# Antibody variants against a Bacillaceae spore coat protein

Target, a spore coat protein from Bacillaceae (possibly one domain of it): MTNFKVLEGKQVQINLKGPESKSGSLLSVKDDHLVLLSENGVIYYNLTHVKSITKNSTANSEQNHKKSYLKKGSFEDVLSAMHHKWVKINRGGPEHTEGVLVGLQDDHILLIKERELIHISMFHIKSVSVGE

Starting antibody Fv, numbered sequentially along each chain: VH: QVQLVQSGAEVKKPGSSVKVSCKASGGTFGIFVVNWVRQAPGQGLEWMGGIGPVMDLTNYAQKFQGRVTITADKSTSTAYMELSSLRSEDTAVYYCARRELPRDDDAEKKIVWGQGTTVTVSS VL: QSVLTQPPSASGTPGQRVTISCSGSSSNIGIEDVNWYQQLPGTAPKLLIYDNDKRKSGVPDRFSGSKSGTSASLAISGLQSEDEADYYCAAHDAKTQTEVFGGGIKLTVL

Predicted structure:
Amino acid sequence: MTNFKVLEGKQVQINLKGPESKSGSLLSVKDDHLVLLSENGVIYYNLTHVKSITKNSTANSEQNHKKSYLKKGSFEDVLSAMHHKWVKINRGGPEHTEGVLVGLQDDHILLIKERELIHISMFHIKSVSVGE
Amino acid sequence: QVQLVQSGAEVKKPGSSVKVSCKASGGTFGIFVVNWVRQAPGQGLEWMGGIGPVMDLTNYAQKFQGRVTITADKSTSTAYMELSSLRSEDTAVYYCARRELPRDDDAEKKIVWGQGTTVTVSS
Amino acid sequence: QSVLTQPPSASGTPGQRVTISCSGSSSNIGIEDVNWYQQLPGTAPKLLIYDNDKRKSGVPDRFSGSKSGTSASLAISGLQSEDEADYYCAAHDAKTQTEVFGGGIKLTVL
Repeated sequence: MTNFKVLEGKQVQINLKGPESKSGSLLSVKDDHLVLLSENGVIYYNLTHVKSITKNSTANSEQNHKKSYLKKGSFEDVLSAMHHKWVKINRGGPEHTEGVLVGLQDDHILLIKERELIHISMFHIKSVSVGE
Repeated sequence: QVQLVQSGAEVKKPGSSVKVSCKASGGTFGIFVVNWVRQAPGQGLEWMGGIGPVMDLTNYAQKFQGRVTITADKSTSTAYMELSSLRSEDTAVYYCARRELPRDDDAEKKIVWGQGTTVTVSS
Repeated sequence: QSVLTQPPSASGTPGQRVTISCSGSSSNIGIEDVNWYQQLPGTAPKLLIYDNDKRKSGVPDRFSGSKSGTSASLAISGLQSEDEADYYCAAHDAKTQTEVFGGGIKLTVL
């Protein structure tokens, strides 16, 4: 059990600065990933790439109802559940990639965007979201 | 709206092969998966295999591995399923079903079925 | 030899609500979304519900889908005689990388 689990239900900021920084409601912390409800939707973060979690001290940190999310035990299972869906891999900068998830292998995933087949190494996947 | 038109009914002898075609009309631009599903008389739907979304990528149900070959011709928007070493239990209606994968944040799933092709295997 | 399990038949009278079940496993329904197909006698299957609970355009509001754990359900309210058909659940299986179907359920409207 990670020490981040005590922050479930709170308003947090993931990764203080940089392209993977996002604020929102921390919906769940699992062994290898966490689930963040941001203003743009639900984001699944690979814990290997979470540098920090900062608690927001405001009184509205417990507002996470009404949004469904994938309740999986592993990040790989989260990715598997996104098979044939349009996904966004990573949040911004040169590492942001999006496309339809067409393959899931032990060490990489396959996306298709505009007829290009994109291979993304599994350990370079920092976060994933569906649609928004 | 897309329609899938399959080739006509076939009567085959045991041991022979059959090749069923599935031609798409309209909606031919995009990334597609084409699945083949059969239905024996009075039975349920049985997935045989599929091709796509990468053009050369095929996947077959283990039961049919070695007997089924699925191909596609993008220039004619036609998929094919060939089943060899036919037996009487291969008597069935053979369907193609095509799914178009999303090109962006498209919400609606696009799956279309062909009309079916009856294959009868009798001696 | 269907991978997903459905009862073989169900029945109802016009105006009633019926629920059609589908049971799978952690590698298919537990991870992947469920589609529902209607097959009228002598015709190809038709997509009714996709992604567990979303109605295909043109499908009446009286059809609804849901999923819980490794099971899925199709509910038909206000049953009508034209709803007499076979109904199939289907999903991708992430372990085998195949598509799996239920055995089908014949719905009779009395």

Every structure and binding outcome here comes from prediction, and none is measured.

## 1. VH D104→I

The first candidate changes VH D104, a CDR-H3 aspartate that only grazes target W86, to isoleucine. Carrying this change, the binder is predicted to bind worse than the start, which remains the working design. No reliable pose emerges, so contacts cannot explain the loss. A largely exposed position may suit a charged side chain better than a greasy one.

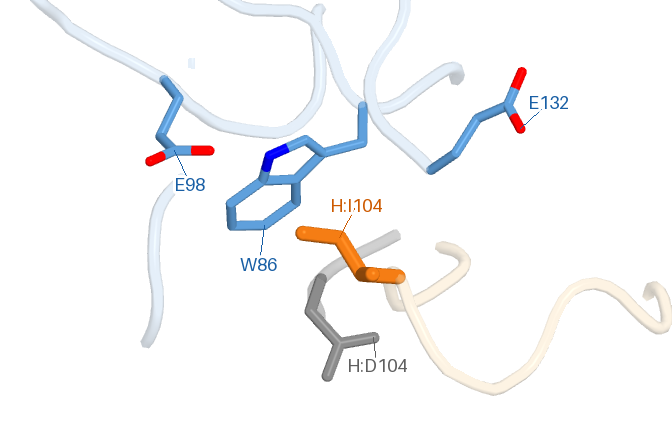
VH D104→I with target W86, E98 and E132, showing the old side chain in gray, the new one in orange and target residues in blue. Throughout, dashed lines are the polar contacts of just the one model drawn; the description keeps to bonds found in a majority of the models.

## 2. VH L101→H and VL G30→Q

VH L101 in CDR-H3 rests against target H84 and V100, while VL G30 in CDR-L1 hydrogen-bonds through its backbone to target K72. Here L101→H with G30→Q lowers predicted binding, and neither is kept. The candidate cannot be placed on the target with confidence. Polar histidine may fit poorly beside target V100, but either change could be responsible.

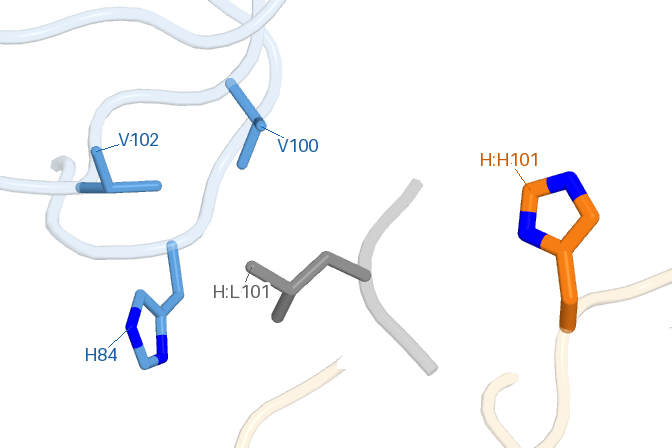
VH L101→H, laid onto the earlier design's pose, with target H84, V100 and V102.

## 3. VH V33→N and VL G30→W

VH V33 in CDR-H1 lightly brushes target H84, and VL G30 has its backbone bond to target K72. All told, the V33→N and G30→W candidate is expected to bind the target more weakly, so the working design stands. Its pose is uncertain. Both candidates that replace VL G30 lose ground, which could mean the loop needs glycine's flexibility, although each carries a second change.

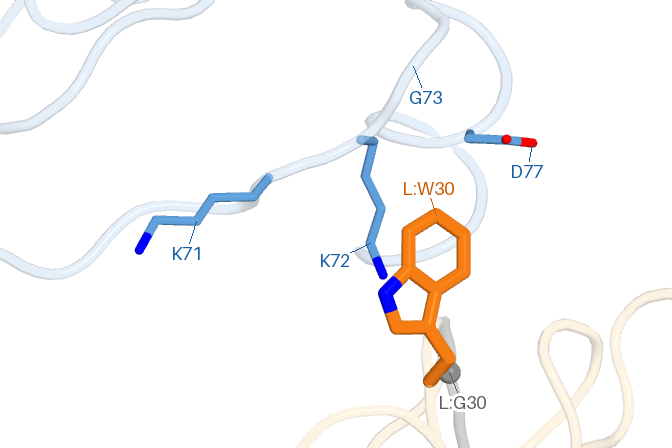
VL G30→W, laid onto the earlier design's pose, with target K71, K72, G73 and D77.

## 4. VH R99→Q and VH D105→P

Both changes fall in CDR-H3, where VH R99 hydrogen-bonds to the backbone of target H84 and VH D105 touches target G131. Next to the working design, this candidate is predicted to bind far better, and both changes are carried forward.

VH Q99 only skims target H84, while VH P105 keeps the contact with target G131 and adds target W86. VL I31 also gains a backbone hydrogen bond to target K72 and contact with target D77. Proline may stiffen the loop and offer a nonpolar ring to the tryptophan, but the credit belongs to the pair.

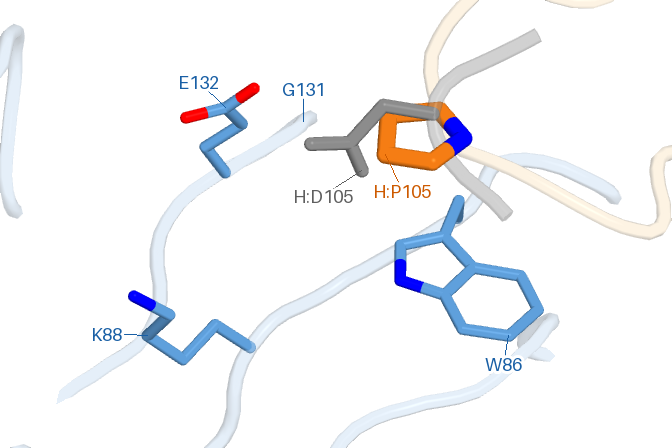
VH D105→P with target W86, K88, G131 and E132.

## 5. VH V33→I and VH L101→D

VH V33 makes marginal contact with target H84, and VH L101 lies against target H84 and V100. Carrying V33→I and L101→D, the binder is computed to bind far worse than the working design, and both are dropped. There is no dependable pose to inspect. Burying a carboxylate beside valine would be costly, and a need for a nonpolar VH 101 also fits candidate 2, though neither isolates that position.

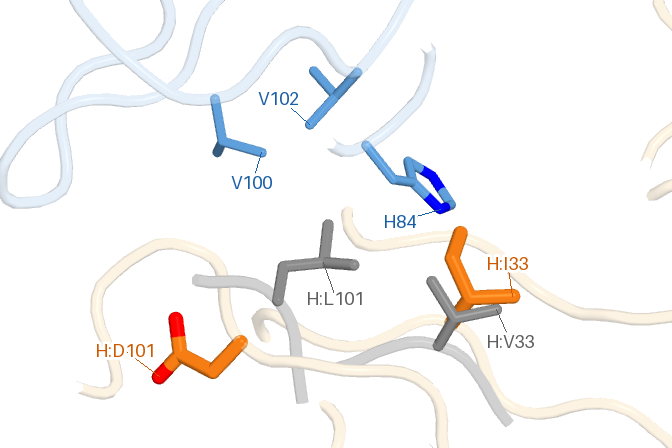
VH L101→D and V33→I, laid onto the earlier design's pose, with target H84, V100 and V102.

## 6. VH M55→V and VL D33→R

VH M55 in CDR-H2 has no consistent target contact, whereas VL D33 in CDR-L1 forms a salt bridge with target K85. Here M55→V with D33→R raises predicted binding, giving a new working design.

VH V55 nestles against target I112, E116 and L117. VL R33 hydrogen-bonds to the backbone of target H83 and leans on target K85, despite their like charges. Elsewhere, VH I31 reaches target V100, VH V54 target R115 and VH L57 target L110, while VH P53 leaves target V102. The wider packing and new hydrogen bond may together outweigh the lost salt bridge.

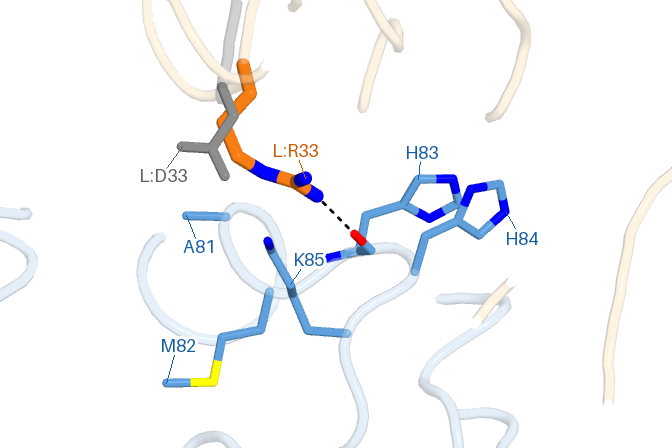
VL D33→R with target A81, M82, H83, H84 and K85.

## 7. VL I31→M

VL I31 in CDR-L1 sits against the target helix at D77, S80 and A81, and its backbone hydrogen-bonds to target K72. All told, the I31→M candidate is predicted to bind far more weakly and is set aside.

Methionine retains only target D77 and S80. VH L57 loses target L110 and VL H92 loses a hydrogen bond to target H83, although VL R33 gains one to the backbone of target A81. Compact, branched isoleucine probably seats the loop on the helix better than a long, flexible side chain.

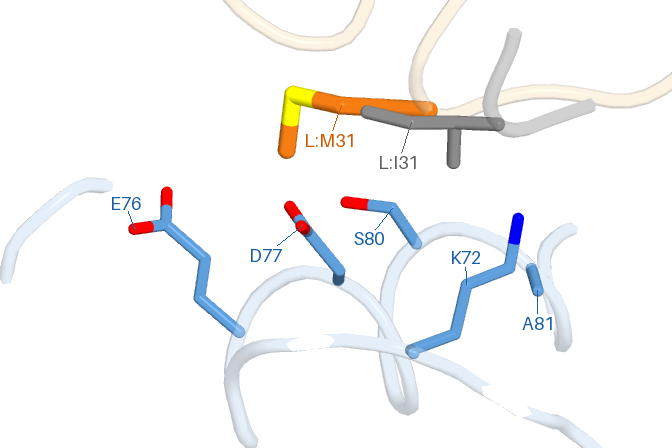
VL I31→M with target K72, E76, D77, S80 and A81.

## 8. VH F32→N and VH V34→I

Neither VH F32 nor VH V34, both in CDR-H1, touches the target consistently. Next to the working design, the F32→N and V34→I candidate is modelled as binding far worse, and it is discarded.

The new residues make no lasting contact either, yet VH I31 loses target V100, VH L57 loses target L110, and VL H92 loses its hydrogen bond to target H83. The effect is probably indirect, with one or both original residues supporting the shape of the binding loops.

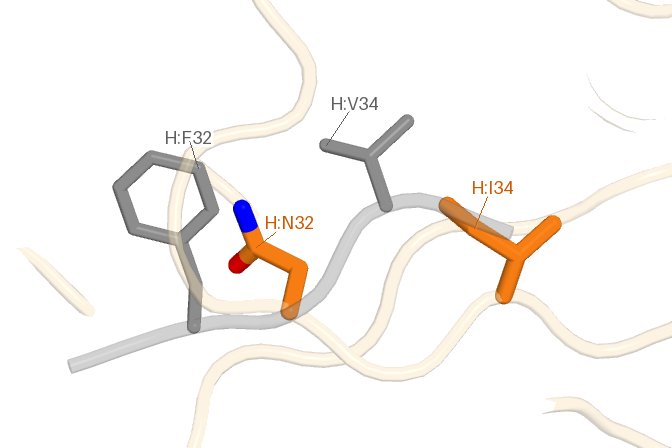
VH F32→N and V34→I, with no target residue close enough to draw.

## 9. VH P102→Q

In the working design, VH P102 in CDR-H3 just grazes target W86. Carrying P102→Q, the binder is expected to bind worse, so proline stays. Glutamine makes the same faint contact, but VH V33 loses target H84 and VH L57 loses target L110. Proline's likely contribution is to restrain the loop's backbone.

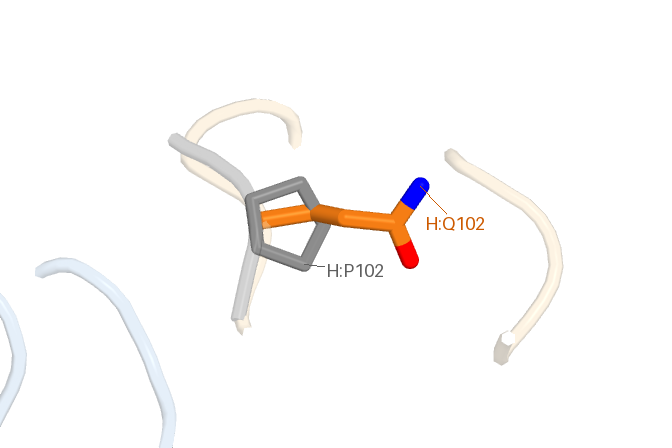
VH P102→Q, with no target residue near enough to show.

## 10. VL R33→D and VL H92→L

VL R33 bonds to the backbone of target H83 and lies along target K85, while VL H92 in CDR-L3 both touches and hydrogen-bonds to target H83. Here R33→D with H92→L lowers predicted binding, and neither is retained.

The restored aspartate scarcely reaches target K85, and the starting salt bridge does not return. Leucine contacts target H83 without a hydrogen bond. VH P53 gains target I112, but VH L57 loses target L110, VL I31 loses target S80, and VL Q97 loses its bond to the backbone of target L104. These scattered losses suggest a shifted fit that cannot be assigned to either change alone.

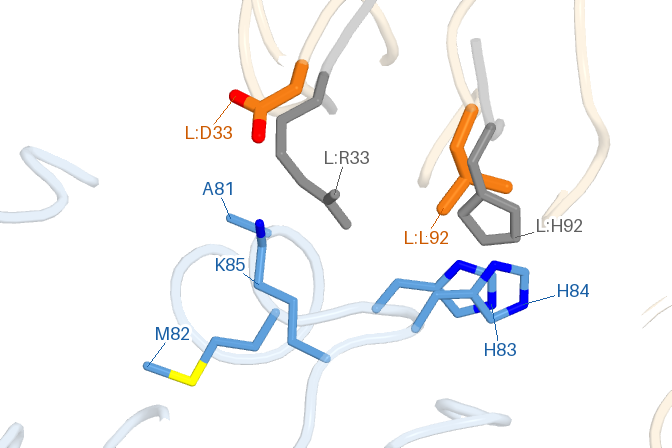
VL R33→D and H92→L with target A81, M82, H83, H84 and K85.

## 11. VH G52→Y

VH G52 in CDR-H2 has no side chain and no stable target contact. All told, the G52→Y candidate is predicted to bind the target more strongly, and it becomes the working design.

Tyrosine hydrogen-bonds to target H84 and presses against target H84, V102 and I112, while VH V55 gains target R115. VH V33 gives up target H84, and target K72 loses both its bond to the VL I31 backbone and its closeness to like-charged VL K67. The tyrosine ring probably fills vacant space over a nonpolar patch, with histidine as a polar partner at the edge.

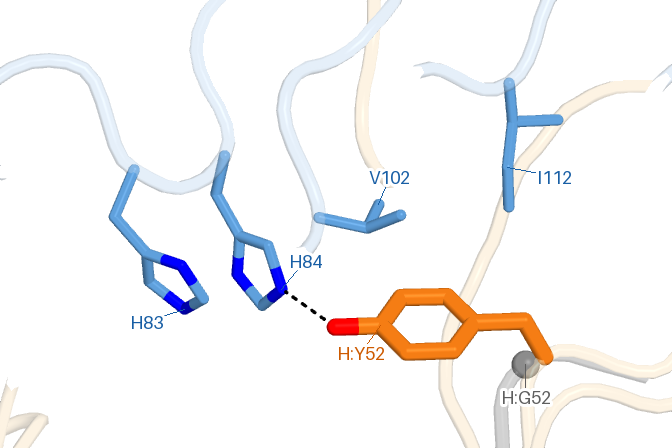
VH G52→Y with target H83, H84, V102 and I112.

## 12. VH L101→M and VL I31→Y

VH L101 contacts target H84 and V100, and VL I31 now rests on target S80 and A81. Next to the working design, the L101→M and I31→Y candidate is computed to bind worse and is not kept.

Methionine preserves leucine's contacts, but tyrosine trades target S80 and A81 for D77. Together with candidate 7, this suggests that larger residues at VL 31 fit the helix poorly, though the VH change may contribute.

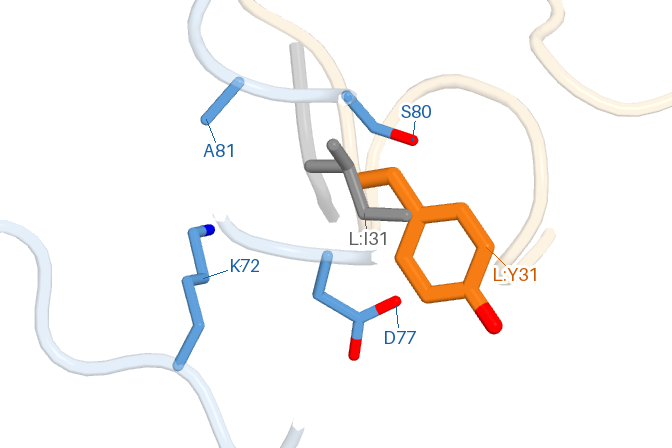
VL I31→Y with target K72, D77, S80 and A81.

## 13. VL A94→N

VL A94 in CDR-L3 makes glancing contact with target S80. Carrying A94→N, the binder is predicted to bind much like the working design, which stays unchanged. Asparagine meets target S80 and hydrogen-bonds to it. The new bond may merely repay the cost of taking both polar groups away from water.

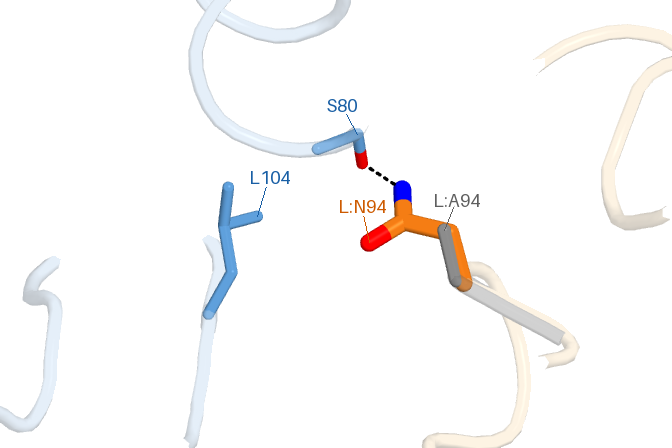
VL A94→N with target S80 and L104.

## 14. VL R33→G and VL H92→F

VL R33 now hydrogen-bonds to the backbones of target A81 and H83 and lies against target K85, while VL H92 touches and bonds to target H83. Here R33→G with H92→F keeps predicted binding about steady, and the pair is not adopted.

Glycine has no persistent contact, and phenylalanine rests on target H83 without a hydrogen bond. Relief of charge repulsion and ring packing may offset the lost bonds, or those bonds may contribute little.

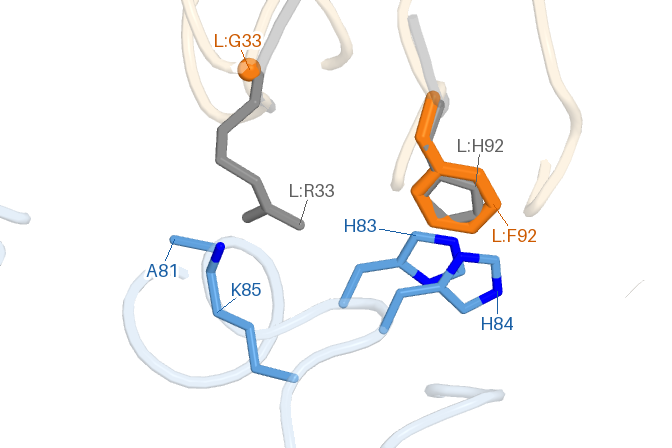
VL R33→G and H92→F with target A81, H83, H84 and K85.

## 15. VH R103→W

VH R103 in CDR-H3 lies against target W86 and forms a salt bridge with target E98. All told, the R103→W candidate is expected to bind about as strongly as the working design, so arginine stays.

Tryptophan instead contacts target H84 and K85, with a backbone-to-backbone hydrogen bond to that histidine. VH P102 gains target K85, W86 and V100, while VL R33 no longer leans on target K85. The loop seems to exchange one set of contacts for another of similar worth.

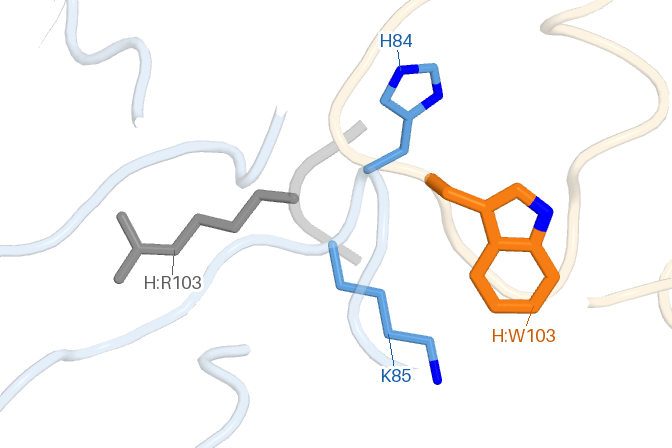
VH R103→W with target H84 and K85, the old binder laid onto the new pose.

## The resulting design and what the target favors

Candidate 11 is the best design overall and is predicted to bind far better than the start. It carries VH G52→Y, M55→V, R99→Q and D105→P, together with VL D33→R.

Final sequence: VH: QVQLVQSGAEVKKPGSSVKVSCKASGGTFGIFVVNWVRQAPGQGLEWMGGIYPVVDLTNYAQKFQGRVTITADKSTSTAYMELSSLRSEDTAVYYCARQELPRDPDAEKKIVWGQGTTVTVSS VL: QSVLTQPPSASGTPGQRVTISCSGSSSNIGIERVNWYQQLPGTAPKLLIYDNDKRKSGVPDRFSGSKSGTSASLAISGLQSEDEADYYCAAHDAKTQTEVFGGGIKLTVL

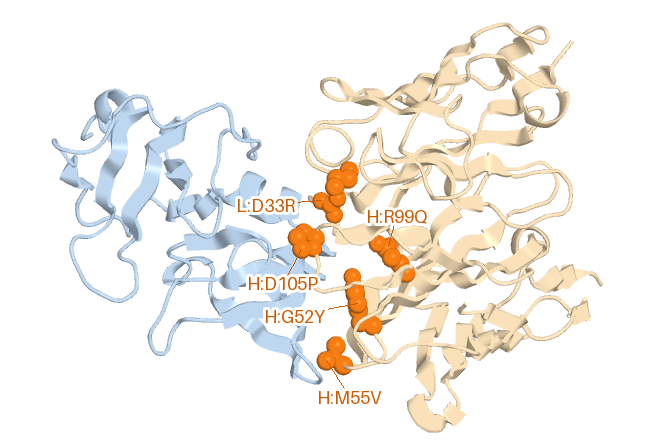
The whole final complex, with the target in pale blue, the binder in pale orange and side chains that differ from the start as orange spheres.

The predictions favor nonpolar cover over the target's strand residues V100, V102, L110, I112 and L117, supplied by VH I31, Y52, V55, L57 and L101. Tyrosine at VH 52, which also bonds to target H84, has the clearest individual support. In CDR-H3, they favor proline at VH 102 and the pairing of VH Q99 with P105. Against the target helix at S80 and A81, they prefer compact, branched VL I31.

The polar contacts look more negotiable. VH 103 accepts arginine or tryptophan, VL 94 accepts alanine or asparagine, and VL R33 and H92 can jointly become glycine and phenylalanine, though aspartate and leucine fare worse.

The predictions argue against larger residues at VL 31 and isoleucine at VH 104. Less certainly, because the changes come in pairs, they also disfavor polar or charged residues at VH 101, replacing VL G30, and disturbing VH F32 and V34.